# A nanobody against a WYL domain protein

A tyrosine on one of the target's strands sits among side chains from all three binding loops (CDRs) of the starting nanobody. The target is a WYL domain-containing protein from Priestia koreensis, possibly just one domain of it. Every structure and outcome here is a prediction, with no measured affinity behind it.

Target sequence: MKKILQRALESDASVEIIYMDGNGTITQRTIIIHDIHPTYIKALCLMRNQTRVFSISNILAASMTKAKRKLA

Starting nanobody: QVQLVESGGGVVQPGRSLRLSCAASGSISSLLDIGWYRQAPGKQRELVASIYMPTDQKNYADSVKGRFTISRDNSKNTMYLQMNSLKPEDTAVYYCYALEVYRSGDYYEYGPDYWGQGTQVTVSS

Folding the sequences together gives this model.
Amino acid sequence: MKKILQRALESDASVEIIYMDGNGTITQRTIIIHDIHPTYIKALCLMRNQTRVFSISNILAASMTKAKRKLA
Amino acid sequence: QVQLVESGGGVVQPGRSLRLSCAASGSISSLLDIGWYRQAPGKQRELVASIYMPTDQKNYADSVKGRFTISRDNSKNTMYLQMNSLKPEDTAVYYCYALEVYRSGDYYEYGPDYWGQGTQVTVSS
């Protein structure tokens, strides 16, 4: 998990995550990672256009989005 | 805005103990992450210990596990780092760190990072 998040941070790539919130609701979100801490990440949530904290233990899956939005 | 003030640094012999304090302006119970970082000369700042407040999970660098203990006293808006069995490699400037967050619906929006001014810890043989 942290390896793919770190790779996305270093490549400035967006990530699709499956996230479980505090109520147990599972959602899919597209984020741009700004910083990685031991238990959480700081990221821009593209749907809300807001900077947000995501708990790493609640990230159920992560997949780097291909860099369609960035020049290769 | 949160202000953080460290104290308790000094010069000690190897094997001795120090206790660092970090007083915050405002309640530390509203912070998402609180902790201690350190920076030795010529090295990058590294995490020493932290508390993830929603679950009270404590994290330690491998180099300090079993020797350092992070704690907090919400009534005094203060966190502490108890440093036992100090080694010369623990010599660094120690910084208090905090991340403030704001609840927005089902998630936290993060604010700016806050850093203290640093306190020097020197462990000399």

Numbering is sequential along each chain, without an antibody scheme. Each design mutates the nanobody and is compared with the baseline, the best design so far.

## Contacts around target Tyr40 and Arg52

Q: Binder Asp33 hydrogen-bonds to and packs against target Tyr40, while Asn59 rests on target Pro38. What is the expected effect of leucine in place of Asp33 and aspartate in place of Asn59?

A: Binding is expected to diminish, so the start remains the baseline. No reliable pose emerges. Leucine cannot make the side-chain hydrogen bond, which may matter, though the new charge at 59 could also contribute.

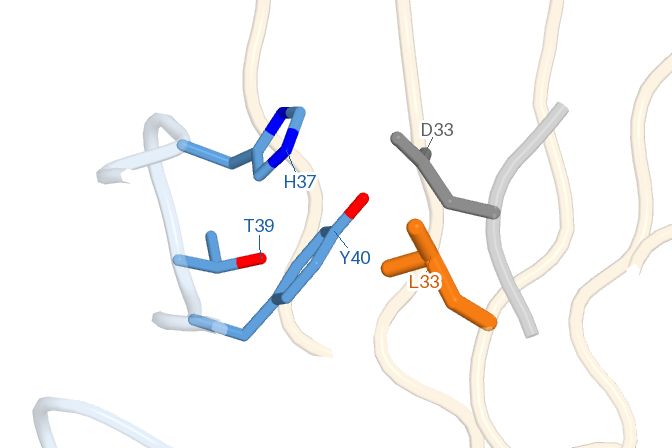
Leucine in place of Asp33 near target His37, Thr39 and Tyr40, with the old side chain gray, the new one orange and target residues blue. The close-ups each come from a single predicted structure, whose polar contacts are dashed; the text counts only contacts that most of the models share.

Q: Binder Tyr107 hydrogen-bonds to target Gln50 and lies against Arg52. Binder Tyr110 hydrogen-bonds to target His34 and covers Lys42, Thr51, Arg52 and Val53. Do glutamine in place of Tyr107 and isoleucine in place of Tyr110 disrupt association?

A: Yes, association is predicted to suffer, and the baseline stays. The binder cannot be placed with confidence. Removing both rings probably costs CDR3 much of its packing surface.

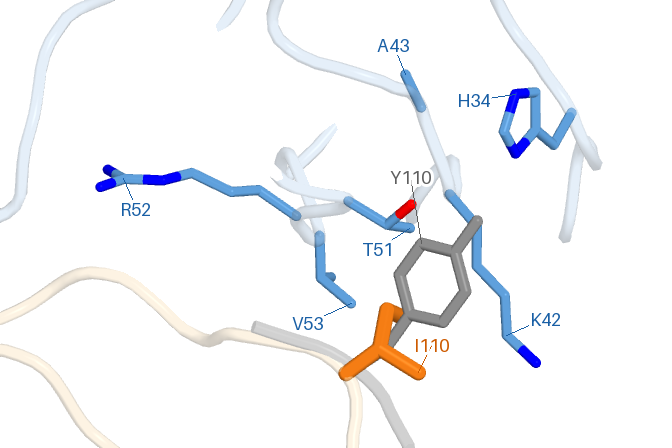
Isoleucine in place of Tyr110, with target His34, Lys42 and Thr51 to Val53.

Q: Binder Asn59 touches target Pro38, and Tyr110 reaches from target His34 to Val53. Is binding preserved, improved or reduced with lysine in place of Asn59 and alanine in place of Tyr110?

A: Reduced, as modelled, and the design is dropped. Its pose is uncertain. Alanine is too small to cover what the tyrosine did, a plausible cause that cannot be separated here from the lysine's effect.

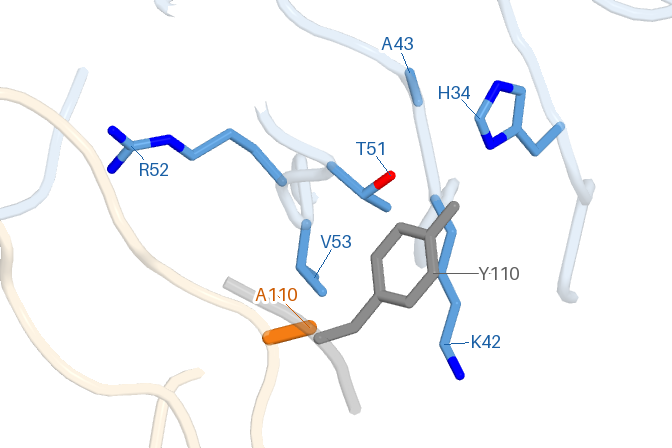
Alanine in place of Tyr110, with target His34, Lys42 and Thr51 to Val53.

Q: Binder Tyr107 meets target Gln50 and Arg52, and Asp113 forms a salt bridge with target Lys42. What should arginine in place of Tyr107 and tyrosine in place of Asp113 do to binding?

A: They are expected to weaken it, and neither is kept. No dependable pose is found. Arginine would bring positive charge toward target Arg52, and tyrosine cannot form the salt bridge, so either could be responsible.

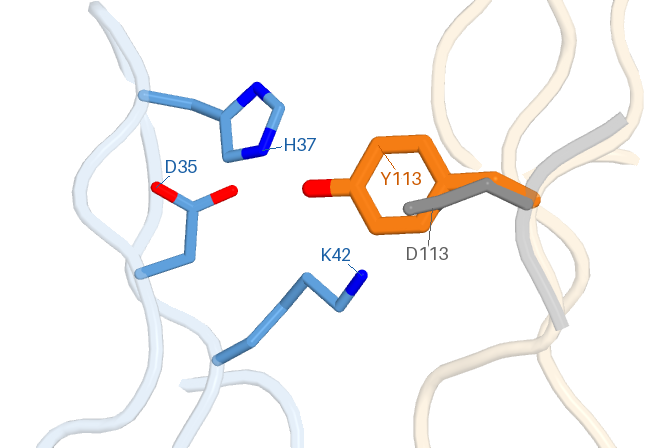
Tyrosine in place of Asp113, laid onto the earlier pose near target Asp35, His37 and Lys42.

Q: Binder Tyr52 packs against target Thr39 and Tyr40, while Ser104 has no lasting contact. Do asparagine in place of Tyr52 and arginine in place of Ser104 disrupt association?

A: Yes, the prediction is poorer, and the start is still the baseline. The binding arrangement is unresolved. The smaller asparagine may leave target Tyr40 less covered, although the arginine's role is unknown.

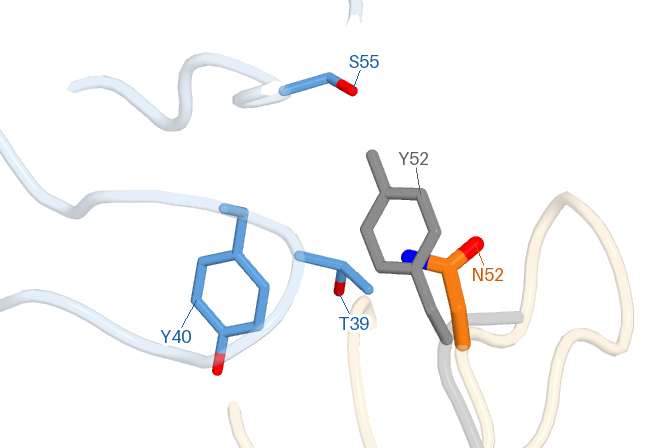
Asparagine in place of Tyr52, laid onto the earlier pose near target Thr39, Tyr40 and Ser55.

## The Gly22 loop and the Tyr40 patch

Q: Binder Asp106 sits near the like-charged target Asp21, and Glu109 only grazes target Thr51 and Arg52. Is binding preserved, improved or reduced with glycine in place of Asp106 and aspartate in place of Glu109?

A: Improved, by prediction, and this becomes the baseline. Gly106 makes a backbone hydrogen bond with target Gly22. Asp109 packs on target Gln50 and forms a salt bridge with Arg52. Binder Tyr107 trades its bond to Gln50 for one to target Thr27 and gains packing on Tyr19 and Asp21. Relieved repulsion and a better-placed acid probably help the loop settle, but their shares are unknown.

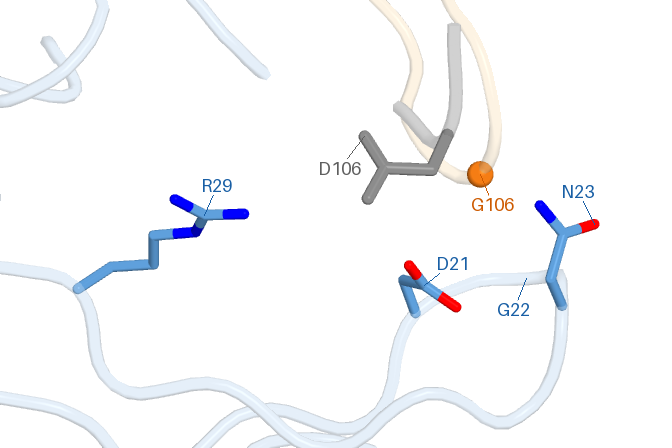
Glycine in place of Asp106, with target Asp21, Gly22, Asn23 and Arg29.

Q: Binder Asp33 holds target Tyr40 through packing and a hydrogen bond, while Asp56 makes no steady contact. What is the expected effect of asparagine in place of Asp33 and glycine in place of Asp56?

A: Binding is expected to diminish greatly, and both mutations are discarded. No convincing pose remains. Asparagine has nearly aspartate's shape, so the charge at 33 may matter, or glycine may loosen CDR2.

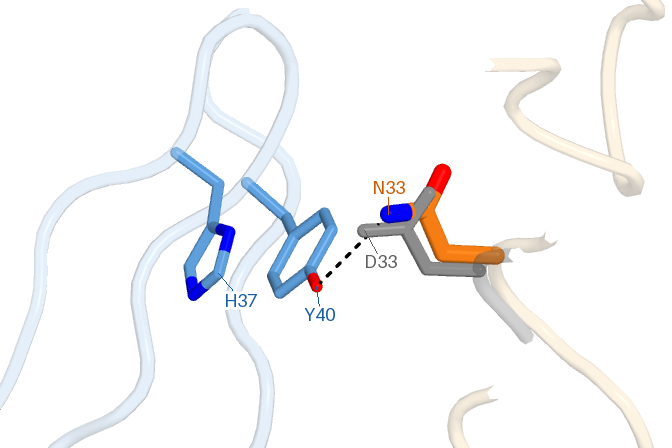
Asparagine in place of Asp33, with target His37 and Tyr40.

Q: Binder Leu32 rests on target Tyr40 and Val53, while Gly111 has no consistent partner. Do tyrosine in place of Leu32 and valine in place of Gly111 disrupt association?

A: Yes, modelled association weakens, and the baseline holds. Tyr32 keeps the same partners, and Val111 finds none. Binder Val101 gains target Val53, and Arg103 bonds to target Gly22 and Asn23. However, binder Gln57, Tyr97 and Tyr110 lose target Thr39, His37 and His34, respectively. The added bulk may shift the binder unfavorably.

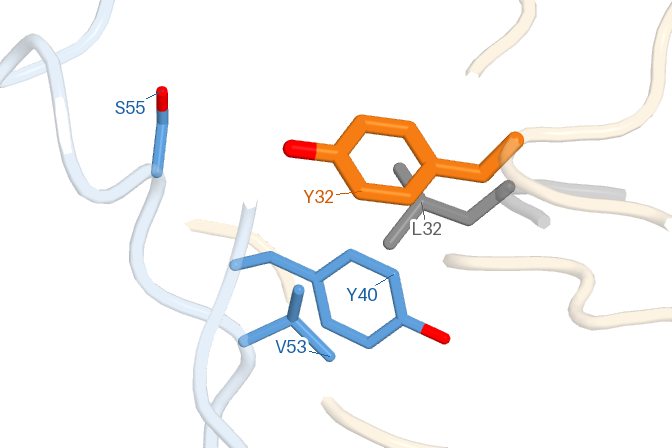
Tyrosine in place of Leu32, with target Tyr40, Val53 and Ser55.

Q: Binder Tyr52 lies against target Thr39 and Tyr40, while Arg103 has no regular contact. Is binding preserved, improved or reduced with arginine in place of Tyr52 and tyrosine in place of Arg103?

A: Sharply reduced, as computed, so neither carries forward. The model gives no trustworthy pose. As with asparagine, losing the ring at 52 may be costly, though again a second mutation clouds the cause.

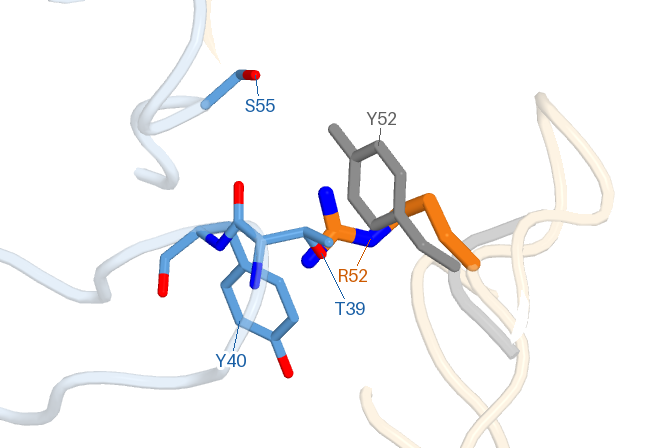
Arginine in place of Tyr52, laid onto the earlier pose near target Thr39, Tyr40 and Ser55.

## CDR3 and its neighbors along the target strands

Q: Binder Pro112 makes no steady contact with the target. What is the expected effect of glycine in place of Pro112?

A: Binding is expected to improve, giving a new baseline. Gly112 also stays clear of the target, but binder Leu99 and Val101 now pack on target Val53. Binder Leu32, Tyr97 and Tyr110 lose target Tyr40, His37 and His34, respectively. The contacts alone do not explain the gain; a freer backbone may let CDR3 fit better.

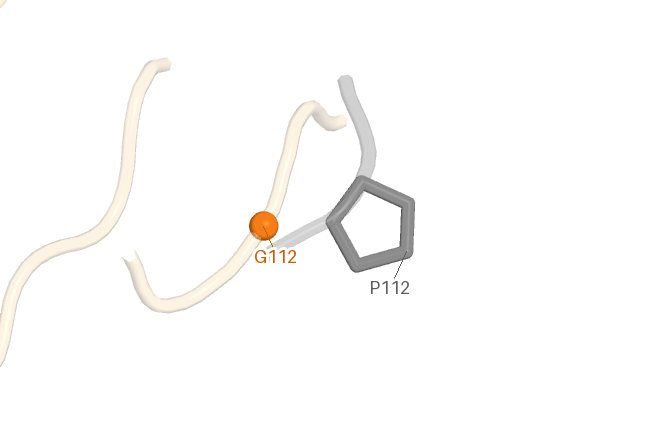
Glycine in place of Pro112, with no target residue close enough to draw.

Q: Binder Lys58 has no lasting contact. Binder Tyr107 packs on target Tyr19, Asp21, Arg52 and Phe54 and hydrogen-bonds to Thr27 and Arg29. Do leucine in place of Lys58 and phenylalanine in place of Tyr107 disrupt association?

A: No, association is predicted to be promoted, and both join the baseline. Phe107 keeps the same neighbors, now packing against Thr27 and Arg29 too. The ring appears to matter more than its hydroxyl, though Leu58, which makes no steady contact, could help indirectly.

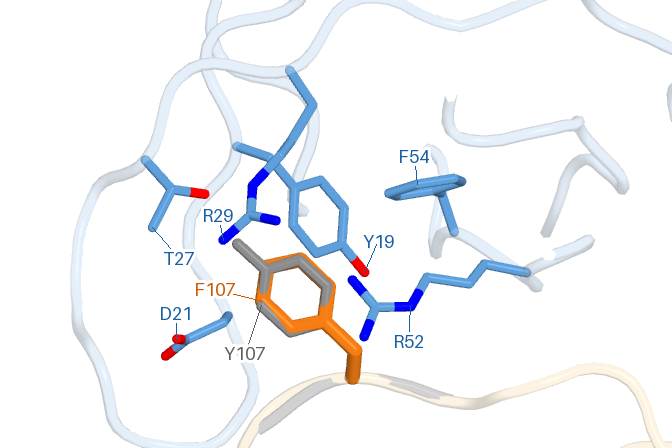
Phenylalanine in place of Tyr107, among target Tyr19, Asp21, Thr27, Arg29, Arg52 and Phe54.

Q: Binder Leu99 packs against target Tyr40, Lys42 and Val53. Is binding preserved, improved or reduced with isoleucine in place of Leu99?

A: Predicted binding is reduced, so leucine stays. Ile99 reaches only Tyr40. Binder Leu32 regains Tyr40, but Tyr97 loses a hydrogen bond it makes to target Lys42 in the baseline. Branching nearer the backbone probably gives the wrong shape to span this patch.

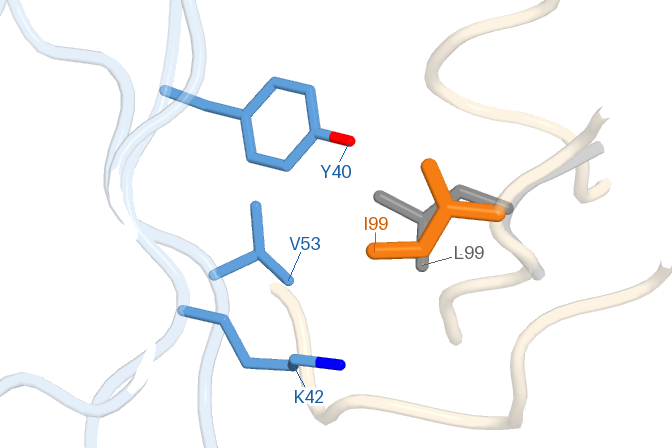
Isoleucine in place of Leu99, with target Tyr40, Lys42 and Val53.

Q: Binder Asn59 rests on target Pro38. What is the expected effect of lysine in place of Asn59, on its own?

A: Binding is expected to diminish, and asparagine is retained. Lys59 touches both target Pro38 and Thr39, so lost contact is not the explanation. A charged side chain may simply suit this uncharged loop poorly.

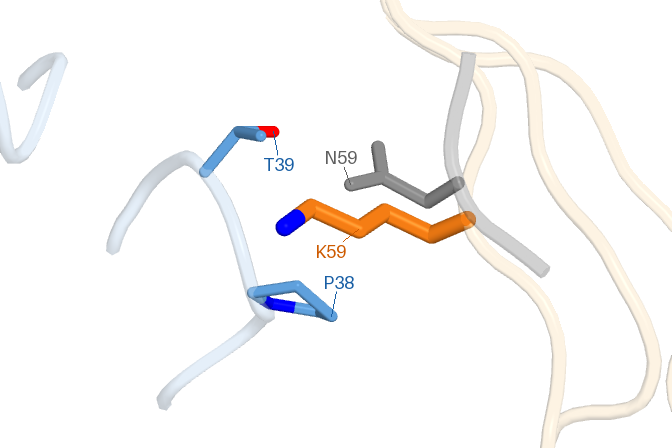
Lysine in place of Asn59, with target Pro38 and Thr39.

Q: Binder Gly105 brushes target Asn23, and Tyr108 makes a backbone hydrogen bond with target Val53. Do glutamate in place of Gly105 and isoleucine in place of Tyr108 disrupt association?

A: Yes, the computed association is weaker, and the baseline stands. Glu105 only skims target Asp21, Asn23 and Arg48. Ile108 keeps the backbone bond and packs on Val53, and binder Asp109 adds a bond to target Gln50. Yet binder Leu99 and Val101 leave Val53, and Tyr97 loses its Lys42 bond. Isoleucine may displace its neighbors, or glutamate may be repelled by Asp21.

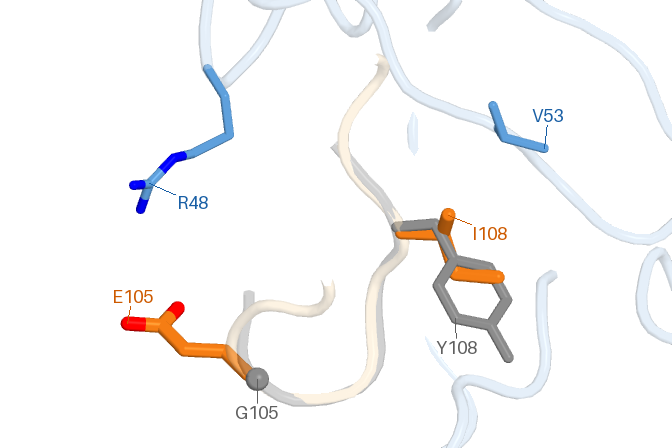
Isoleucine in place of Tyr108 and glutamate in place of Gly105, with target Arg48 and Val53.

Q: Binder Leu99 spans target Tyr40, Lys42 and Val53, and Phe107 nestles among target Tyr19, Arg52, Phe54 and their neighbors. Is binding preserved, improved or reduced with phenylalanine in place of Leu99 and tyrosine in place of Phe107?

A: Greatly reduced in the model, and neither is adopted. Phe99 keeps leucine's partners, and Tyr107 again bonds to target Thr27 and Arg29. Binder Leu32 moves from target Val53 to Tyr40, Val101 loses Val53, and Asp109 stops packing on target Gln50. Earlier baselines carried Tyr107, so crowding by Phe99 is plausible, though not isolated.

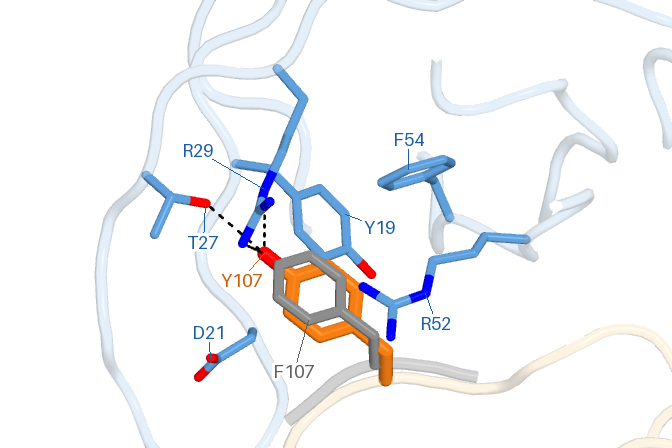
Tyrosine in place of Phe107, among target Tyr19, Asp21, Thr27, Arg29, Arg52 and Phe54.

Q: Binder Asp33 hydrogen-bonds to target Tyr40, and Leu99 packs on that same residue, Lys42 and Val53. What is the expected effect of leucine in place of Asp33 and proline in place of Leu99?

A: A large loss of binding is expected, leaving the baseline unchanged. No pose can be assigned reliably. Leucine removes the hydrogen bond, and proline may distort the base of CDR3.

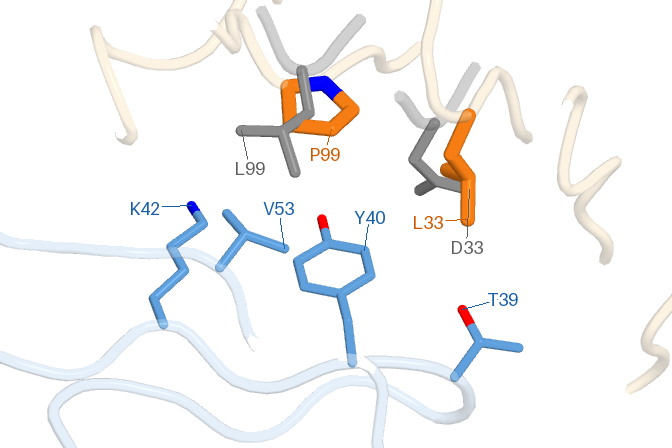
Proline in place of Leu99 and leucine in place of Asp33, with target Thr39, Tyr40, Lys42 and Val53.

## What the target wants from a binder

The best design carries Leu58, Gly106, Phe107, Asp109 and Gly112. It is predicted to bind far better than the start, with moderate confidence in the interface.

Final nanobody: QVQLVESGGGVVQPGRSLRLSCAASGSISSLLDIGWYRQAPGKQRELVASIYMPTDQLNYADSVKGRFTISRDNSKNTMYLQMNSLKPEDTAVYYCYALEVYRSGGFYDYGGDYWGQGTQVTVSS

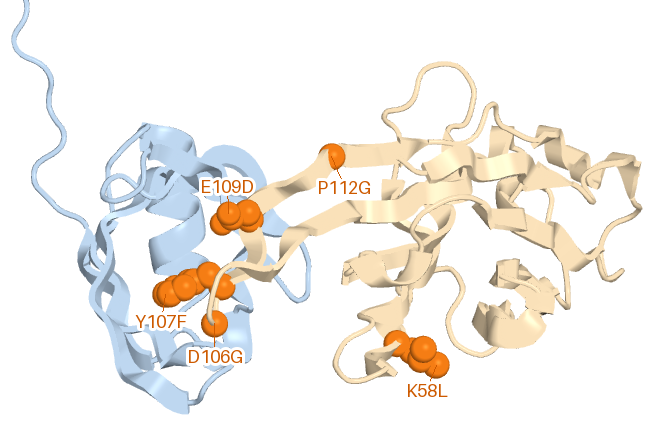
The final complex, target pale blue and binder pale orange, with side chains that differ from the start as orange spheres.

Around target Tyr40, the predictions favor aspartate at binder position 33, an aromatic ring at 52 and leucine at 99, which also reaches Lys42 and Val53. Leucine over isoleucine at 99 and asparagine over lysine at 59 rest on single mutations, as does glycine over proline at 112. The other preferences come from paired mutations and are less certain.

Along CDR3, the predictions favor glycine at 106 beside target Gly22, phenylalanine at 107 against Tyr19 and Phe54, and tyrosine at 110 against Lys42 and Thr51. Binder Asp109 and Asp113 pair with target Arg52 and Lys42, and the backbone at 108 bonds to Val53.

They disfavor acids near target Asp21, added bulk or altered branching near Val53, and loss of the rings at binder positions 52, 107 and 110. An extra contact does not by itself promise better predicted binding.